Client: How does a minibinder cover the greasy strands of nitrogen regulation protein NR(II), from Enterobacterales, while accommodating the acidic side chains beside them?

My target sequence: MATGTQPDAGQILNSLINSILLVDDELAVHYANPAAQQLLAQSARKLFGTPLPELLSYFSLNIGLMRESLEAGQGFTDNEVTLVIDGRSHILSLTAQRLPDNFILLEMARWITSAA

My starting binder: SEAERLERAIVAAMNILIERYEKAGPEEKEELRKQLRLLIDWLRENGYITDESYDRLMEAISQ

Folding the sequences together gives this model.
Amino acid sequence: MATGTQPDAGQILNSLINSILLVDDELAVHYANPAAQQLLAQSARKLFGTPLPELLSYFSLNIGLMRESLEAGQGFTDNEVTLVIDGRSHILSLTAQRLPDNFILLEMARWITSAA
Amino acid sequence: SEAERLERAIVAAMNILIERYEKAGPEEKEELRKQLRLLIDWLRENGYITDESYDRLMEAISQ
Repeated sequence: MATGTQPDAGQILNSLINSILLVDDELAVHYANPAAQQLLAQSARKLFGTPLPELLSYFSLNIGLMRESLEAGQGFTDNEVTLVIDGRSHILSLTAQRLPDNFILLEMARWITSAA
Repeated sequence: SEAERLERAIVAAMNILIERYEKAGPEEKEELRKQLRLLIDWLRENGYITDESYDRLMEAISQ
């Protein structure tokens, strides 16, 4: 750990539950657990049917590379995804796995130490 | 139907998380247990699983 920074209680609580999303092939949200709703600053109902990139002012995910990996029957991982919501920047680890009928299971975990 | 497609995807997502849970070390297991509880609660609340399935799944992730 280059910085040696210790998380406070709020950061520890956030790291106990990863954000889980179920999205379709257009990245429209169909399920979001409470951690994902908190990250995206939206209730599941406001999220439903909205493509994930439309909820963000910035999203560094390489969607094409992710799709290629999933189509090849592989999982996808990007350990340094940046997203910006409501003026706030987050650096996250993201995994994706293919589900039946072209749905995708997304999981995002916060970095406790800043790498940016 | 769209509802049936979504149900299959959600069940598949649950199975992925359960399989990861079974293979996980203690710290990851605790995190996955919390995520699975939330998903399993959601599944029952929305009528995707029976009370019997709910009980079975909750017991499976308590160990």

Consultant: Initially, binder helix 1 lies across the target's L99, F103 and L105, with arginines meeting its D101 and E107. Helix 2 reaches the target's I17 and Y31. Every structure and outcome here is predicted, with no measurements behind it.

Client: In the first trial, is the target bound less tightly after the binder changes I10K and E31K?

Consultant: No, more tightly, by prediction, so this becomes the incumbent. The binder shifts: position 10, formerly grazing target L22, now meets target A9, G10, L13 and Y31, while position 31 lets go of target I17 and N18. New contacts from binder M14 may help, but neither change can be credited alone.

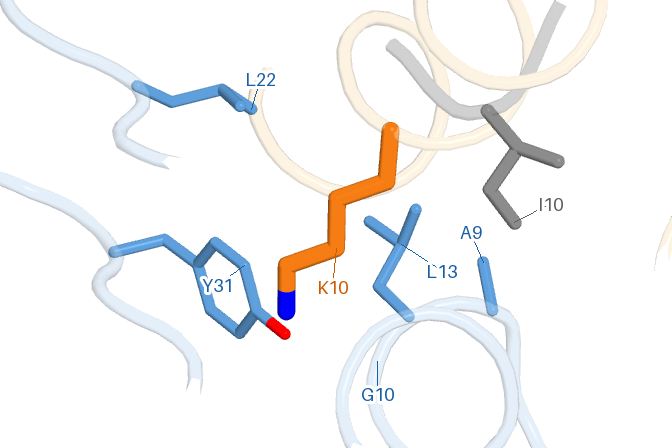
I10K near target L13 and Y31, old binder overlaid on the new pose, with old side chain gray, new orange and target blue. Throughout, dashed lines are the polar contacts of just the one model drawn; some don't hold up in repeat predictions, and the text doesn't count them.

Client: If we make R5E and A13D, do we lose affinity?

Consultant: Yes, predicted affinity falls sharply, and the binder cannot be placed reliably. Presumably acids suit neither site: R5 lies against the target's acidic D101, and A13 against its nonpolar L99 and L105.

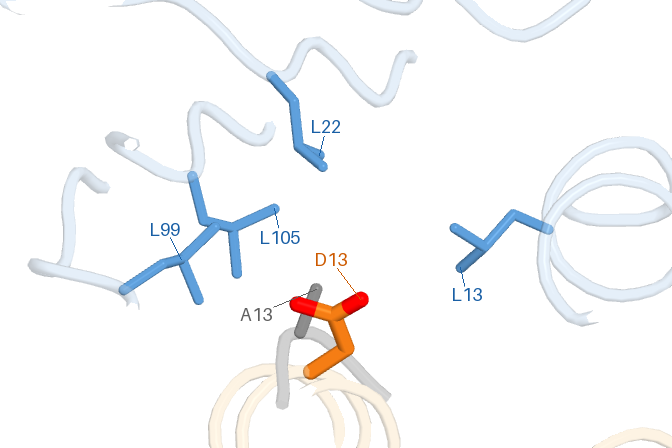
A13D overlaid on the earlier pose, near target L99 and L105.

Client: I'm planning K10I and L43E. What happens to binding?

Consultant: Predicted binding increases greatly, giving a new incumbent that retains K31. The pose shifts again, and the restored I10 trades the target's A9, G10 and L13 for L22, keeping Y31. Helix 2's E43 hydrogen-bonds to that tyrosine, where leucine made no lasting contact, and binder W42 joins it. Enclosing the ring while satisfying its polar group plausibly explains the joint gain.

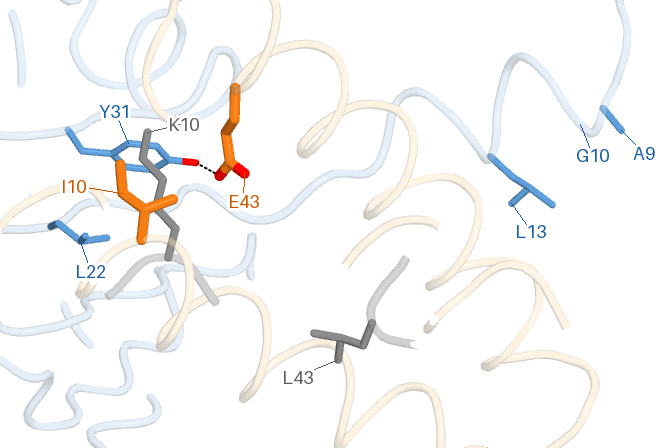
K10I and L43E with target L13, L22 and Y31.

Client: Would the R5K, A13V variant bind weaker than the incumbent, or stronger?

Consultant: Probably neither; the predictions are roughly equal, so the incumbent stays. Lysine still touches target D101 but loses the backbone hydrogen bond. Valine exchanges target L99 for I20 and L22, apparently an even trade among nonpolar neighbours.

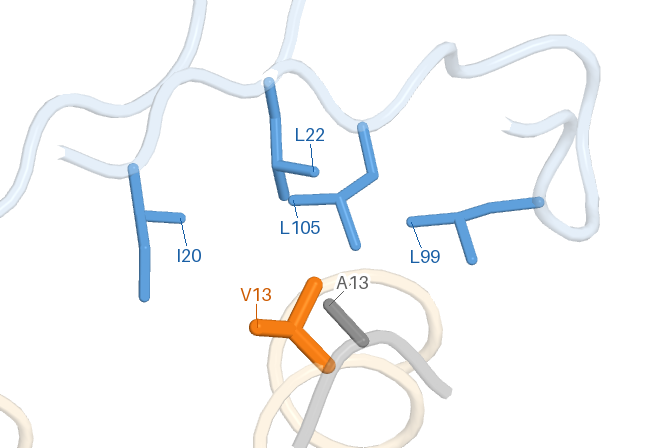
A13V among target I20, L22, L99 and L105.

Client: Will the target be held less tightly after R8E and A12R?

Consultant: Yes, less tightly in the model. The salt bridge from position 8 to target D101 becomes a meeting of like charges, a likely penalty. Arginine 12 adds target L99 to alanine's P100 contact, but binder A9 and A13 lose that leucine.

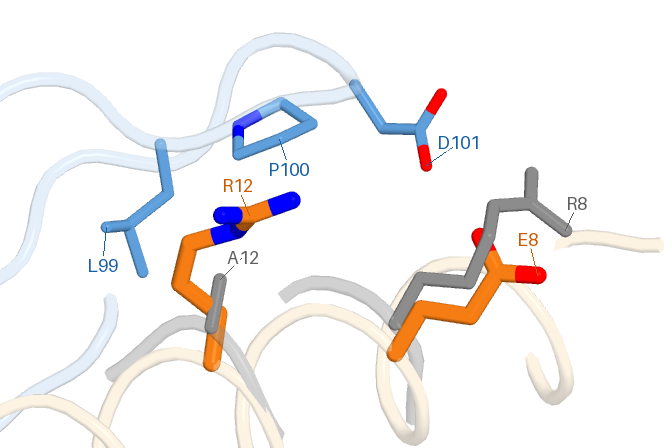
R8E and A12R beside target L99, P100 and D101.

Client: Do Y21L and L38A cost us affinity?

Consultant: No, computed affinity is kept, and the incumbent stands. Neither position consistently touches the target before or after, which probably explains the indifference.

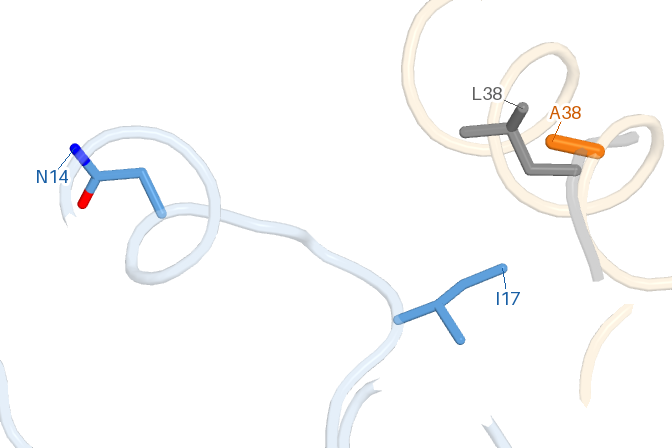
L38A with target N14 and I17.

Client: Suppose I introduce R8K and L38M. What happens?

Consultant: Predicted binding stays put. Lysine rests on target P100 instead of pairing with D101, so that salt bridge seems dispensable. Position 38 remains out of contact.

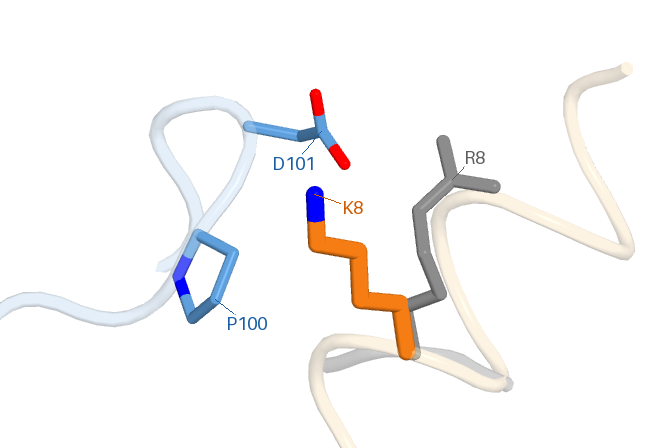
R8K beside target P100 and D101.

Client: Would A13L with R20K bind weaker or stronger?

Consultant: About equally, the model suggests. Lysine preserves the salt bridge to target E107. Leucine reaches target I20, L22 and Y31, but L99 is lost, as are the contacts of binder I16. Extra bulk seems only to redistribute the packing.

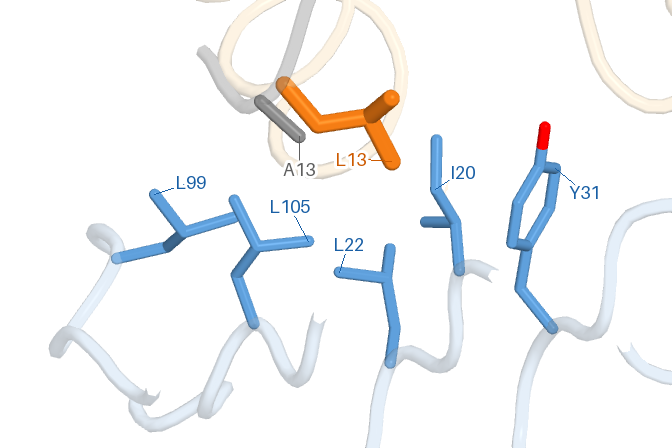
A13L among target I20, L22, Y31, L99 and L105.

Client: Is the target bound less tightly after L6H and L39Q?

Consultant: Yes, the predicted grip loosens. Histidine keeps leucine's contact with target F103 and hydrogen-bonds to H30. Glutamine, replacing a leucine against target N33, hydrogen-bonds to N33 and Y31. Those bonds may not repay the cost of taking polar groups out of water.

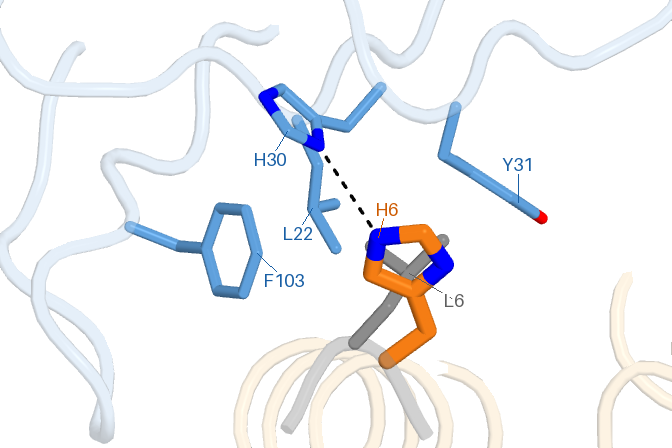
L6H near target H30 and F103.

Client: If we make L6Y and I10L, does affinity drop?

Consultant: Yes, steeply, by prediction. Tyrosine adds target H30 and F48 to the F103 contact, while leucine keeps target Y31 but loses L22. Isoleucine's shape may fit better, or the tyrosine may be too bulky; this trial cannot separate them.

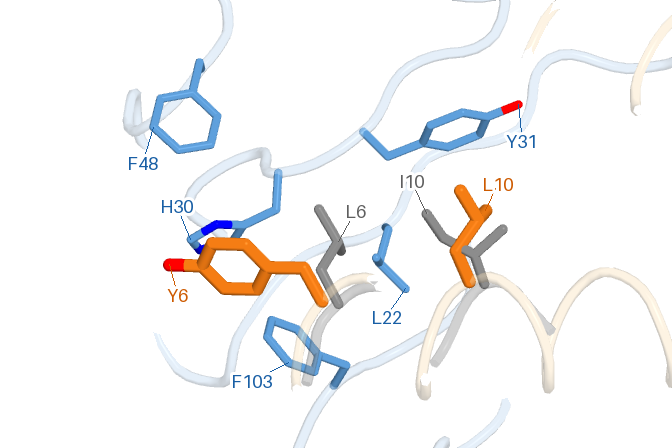
L6Y and I10L with target L22, H30, Y31, F48 and F103.

Client: I'm considering A9Q and I10M. What happens to binding?

Consultant: It is expected to decrease greatly. Methionine retains target L22 and Y31. Glutamine leaves target L99 and hydrogen-bonds to P100's backbone and D101, while binder R5 and E43 lose their hydrogen bonds. I suspect it crowds a spot where alanine lets the helix sit close.

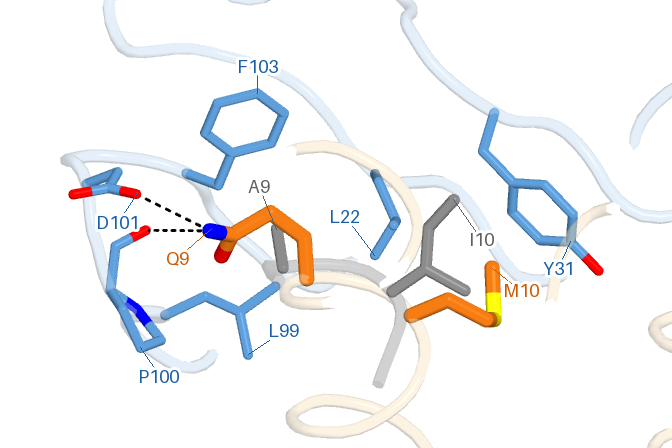
A9Q and I10M with target L22, Y31, L99, D101 and F103.

Client: Would the R5K, Y21F variant be weaker or stronger?

Consultant: Probably neither, on these predictions. Lysine again keeps target D101 without arginine's hydrogen bond or F103 contact, so a positive side chain may suffice. Position 21 stays clear of the target.

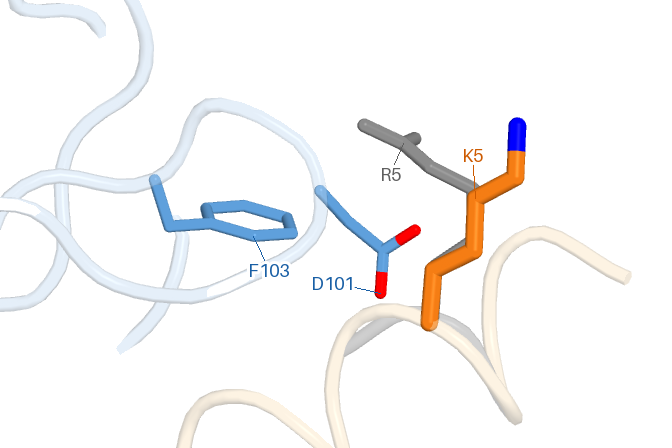
R5K beside target D101 and F103.

Client: Will binding be less tight after E2N and Y48F?

Consultant: No, equally tight as modelled. Position 2 gives up only a glancing touch on target H30. The binder's loop residue 48 keeps target Y31 and adds the target's own F48, so its hydroxyl appears unnecessary.

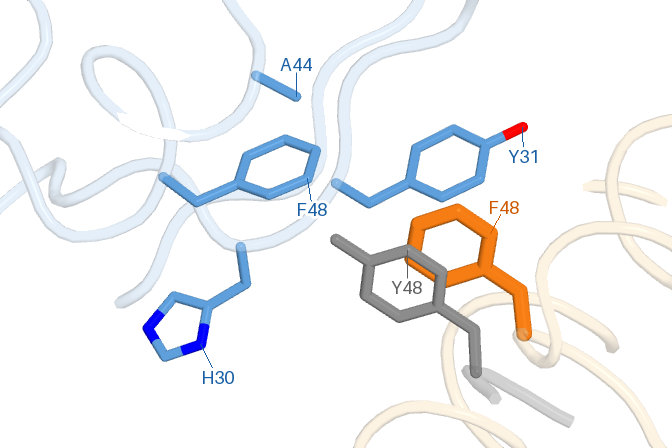
Binder Y48F near target Y31 and F48.

Client: If we make L39Y and Y48W, do we lose affinity?

Consultant: No, predicted affinity holds. Tyrosine moves from target N33 to I17 and I20, hydrogen-bonding to N18's backbone, and tryptophan covers target Y31 and F48. Both sites seem to have room for large rings without rewarding them.

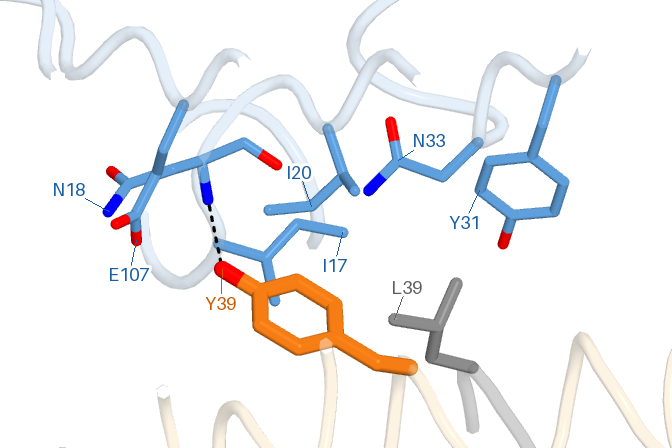
L39Y with target I17, N18, I20 and N33.

Client: What do A13Q and Q35F do to binding?

Consultant: Computed binding decreases greatly. Phenylalanine keeps target L16 but loses I17. Glutamine 13 leaves target L99 and puts an amide against L22 and L105. Since valine and leucine are tolerated there, polarity is a likelier problem than size, though Q35F may contribute.

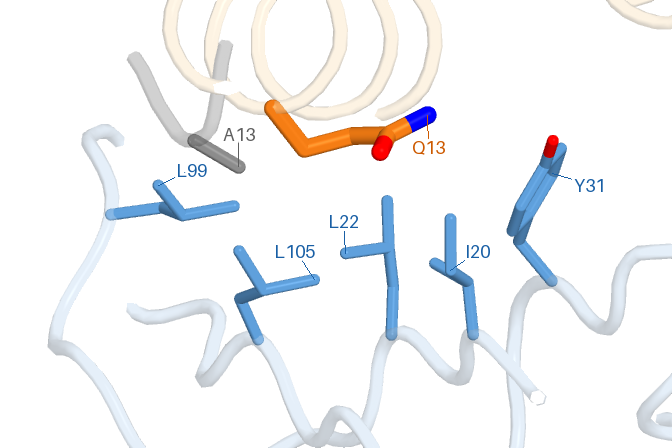
A13Q among target I20, L22, L99 and L105.

Client: Would R5F with I10L bind weaker or stronger?

Consultant: Weaker, the model predicts. The binder shifts, with phenylalanine abandoning target D101 for L22 and H30 while keeping F103. Leucine leaves target L22 and Y31 for A9, I12 and L13. Either lost anchor could be responsible.

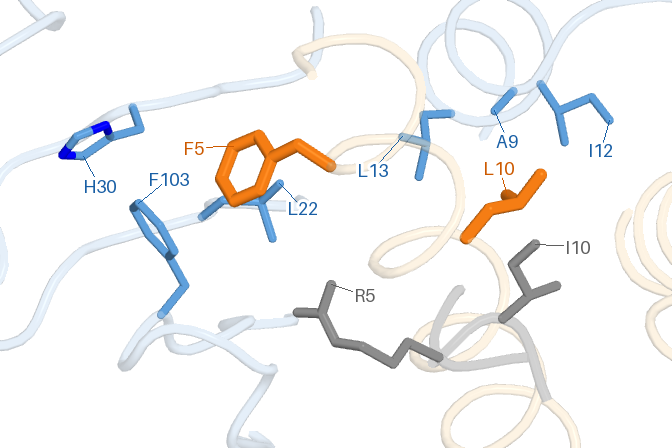
R5F and I10L near target L13, L22 and F103, old binder overlaid on the new pose.

Client: Is the target held less tightly after R5F and E43S?

Consultant: Yes, less tightly by prediction, and in a different pose. Phenylalanine meets target L22 instead of D101 and F103, and serine loses glutamate's hold on target Y31. Both polar attachments disappear together, so the blame cannot be divided.

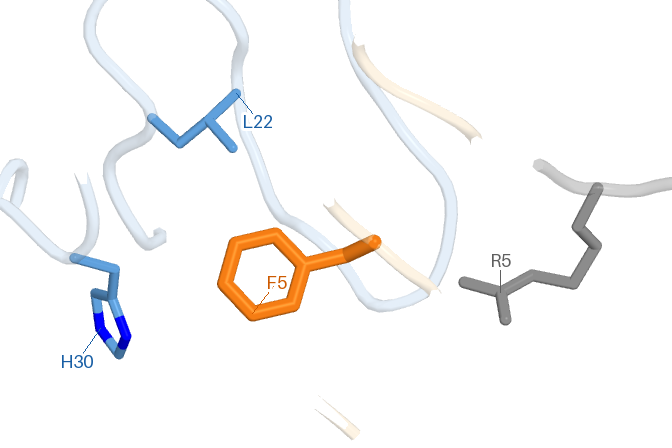
R5F near target L22 and H30, old binder overlaid on the new pose.

Client: Do we lose affinity with I16L and L39N?

Consultant: No, it is predicted to be kept. Leucine retains target Q97 but not L105, and asparagine hydrogen-bonds to target N33 instead of simply resting against it. Position 39 apparently accepts an amide, which points tentatively to L6H in the earlier loss with L39Q.

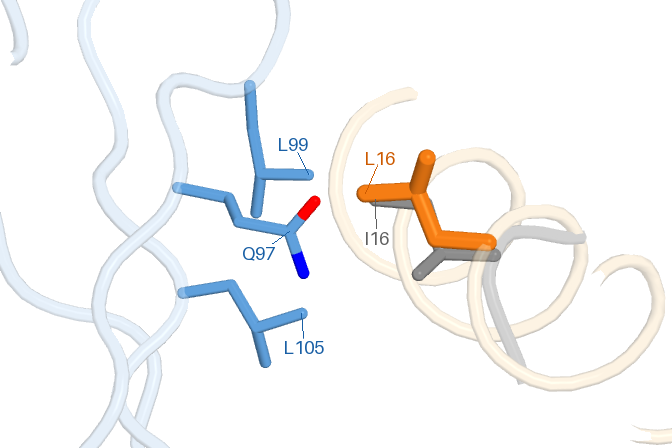
I16L near target Q97, L99 and L105.

Client: Which design comes out best overall?

Consultant: The third trial's, which differs from the start only by E31K and L43E. It is predicted to bind far better, with a confidently modelled interface.

Its sequence: SEAERLERAIVAAMNILIERYEKAGPEEKEKLRKQLRLLIDWERENGYITDESYDRLMEAISQ

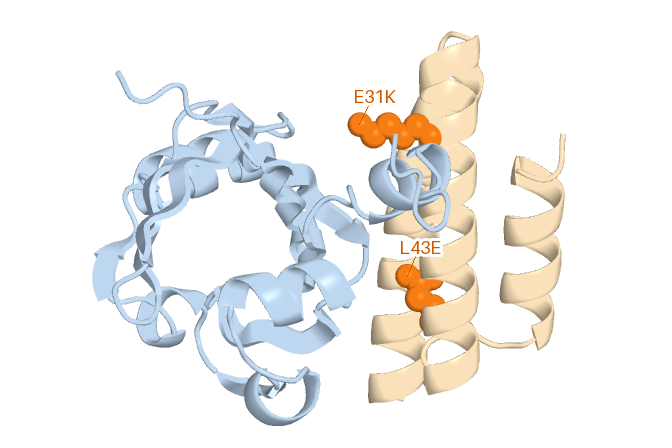
The final complex, target pale blue and binder pale orange, with changed side chains as orange spheres.

Client: So what does this target want from a binder?

Consultant: The predictions favor a nonpolar face on helix 1: L6 against target F103, a small A9 against L99 and F103, I10 against L22 and Y31, and alanine, valine or leucine at 13 against L105. They favor arginine or lysine at binder positions 5 and 8, near target D101, and at 20, opposite E107. Around target Y31, they favor binder W42, a hydrogen-bonding E43 and an aromatic residue at 48. Binder positions 21, 38 and 39 look permissive.

Because the changes come in pairs, the warnings are inferences: avoid acids facing target D101, phenylalanine at 5, polar side chains at 9 or 13, and casual replacement of L6 or I10. Extra contacts alone do not promise tighter predicted binding.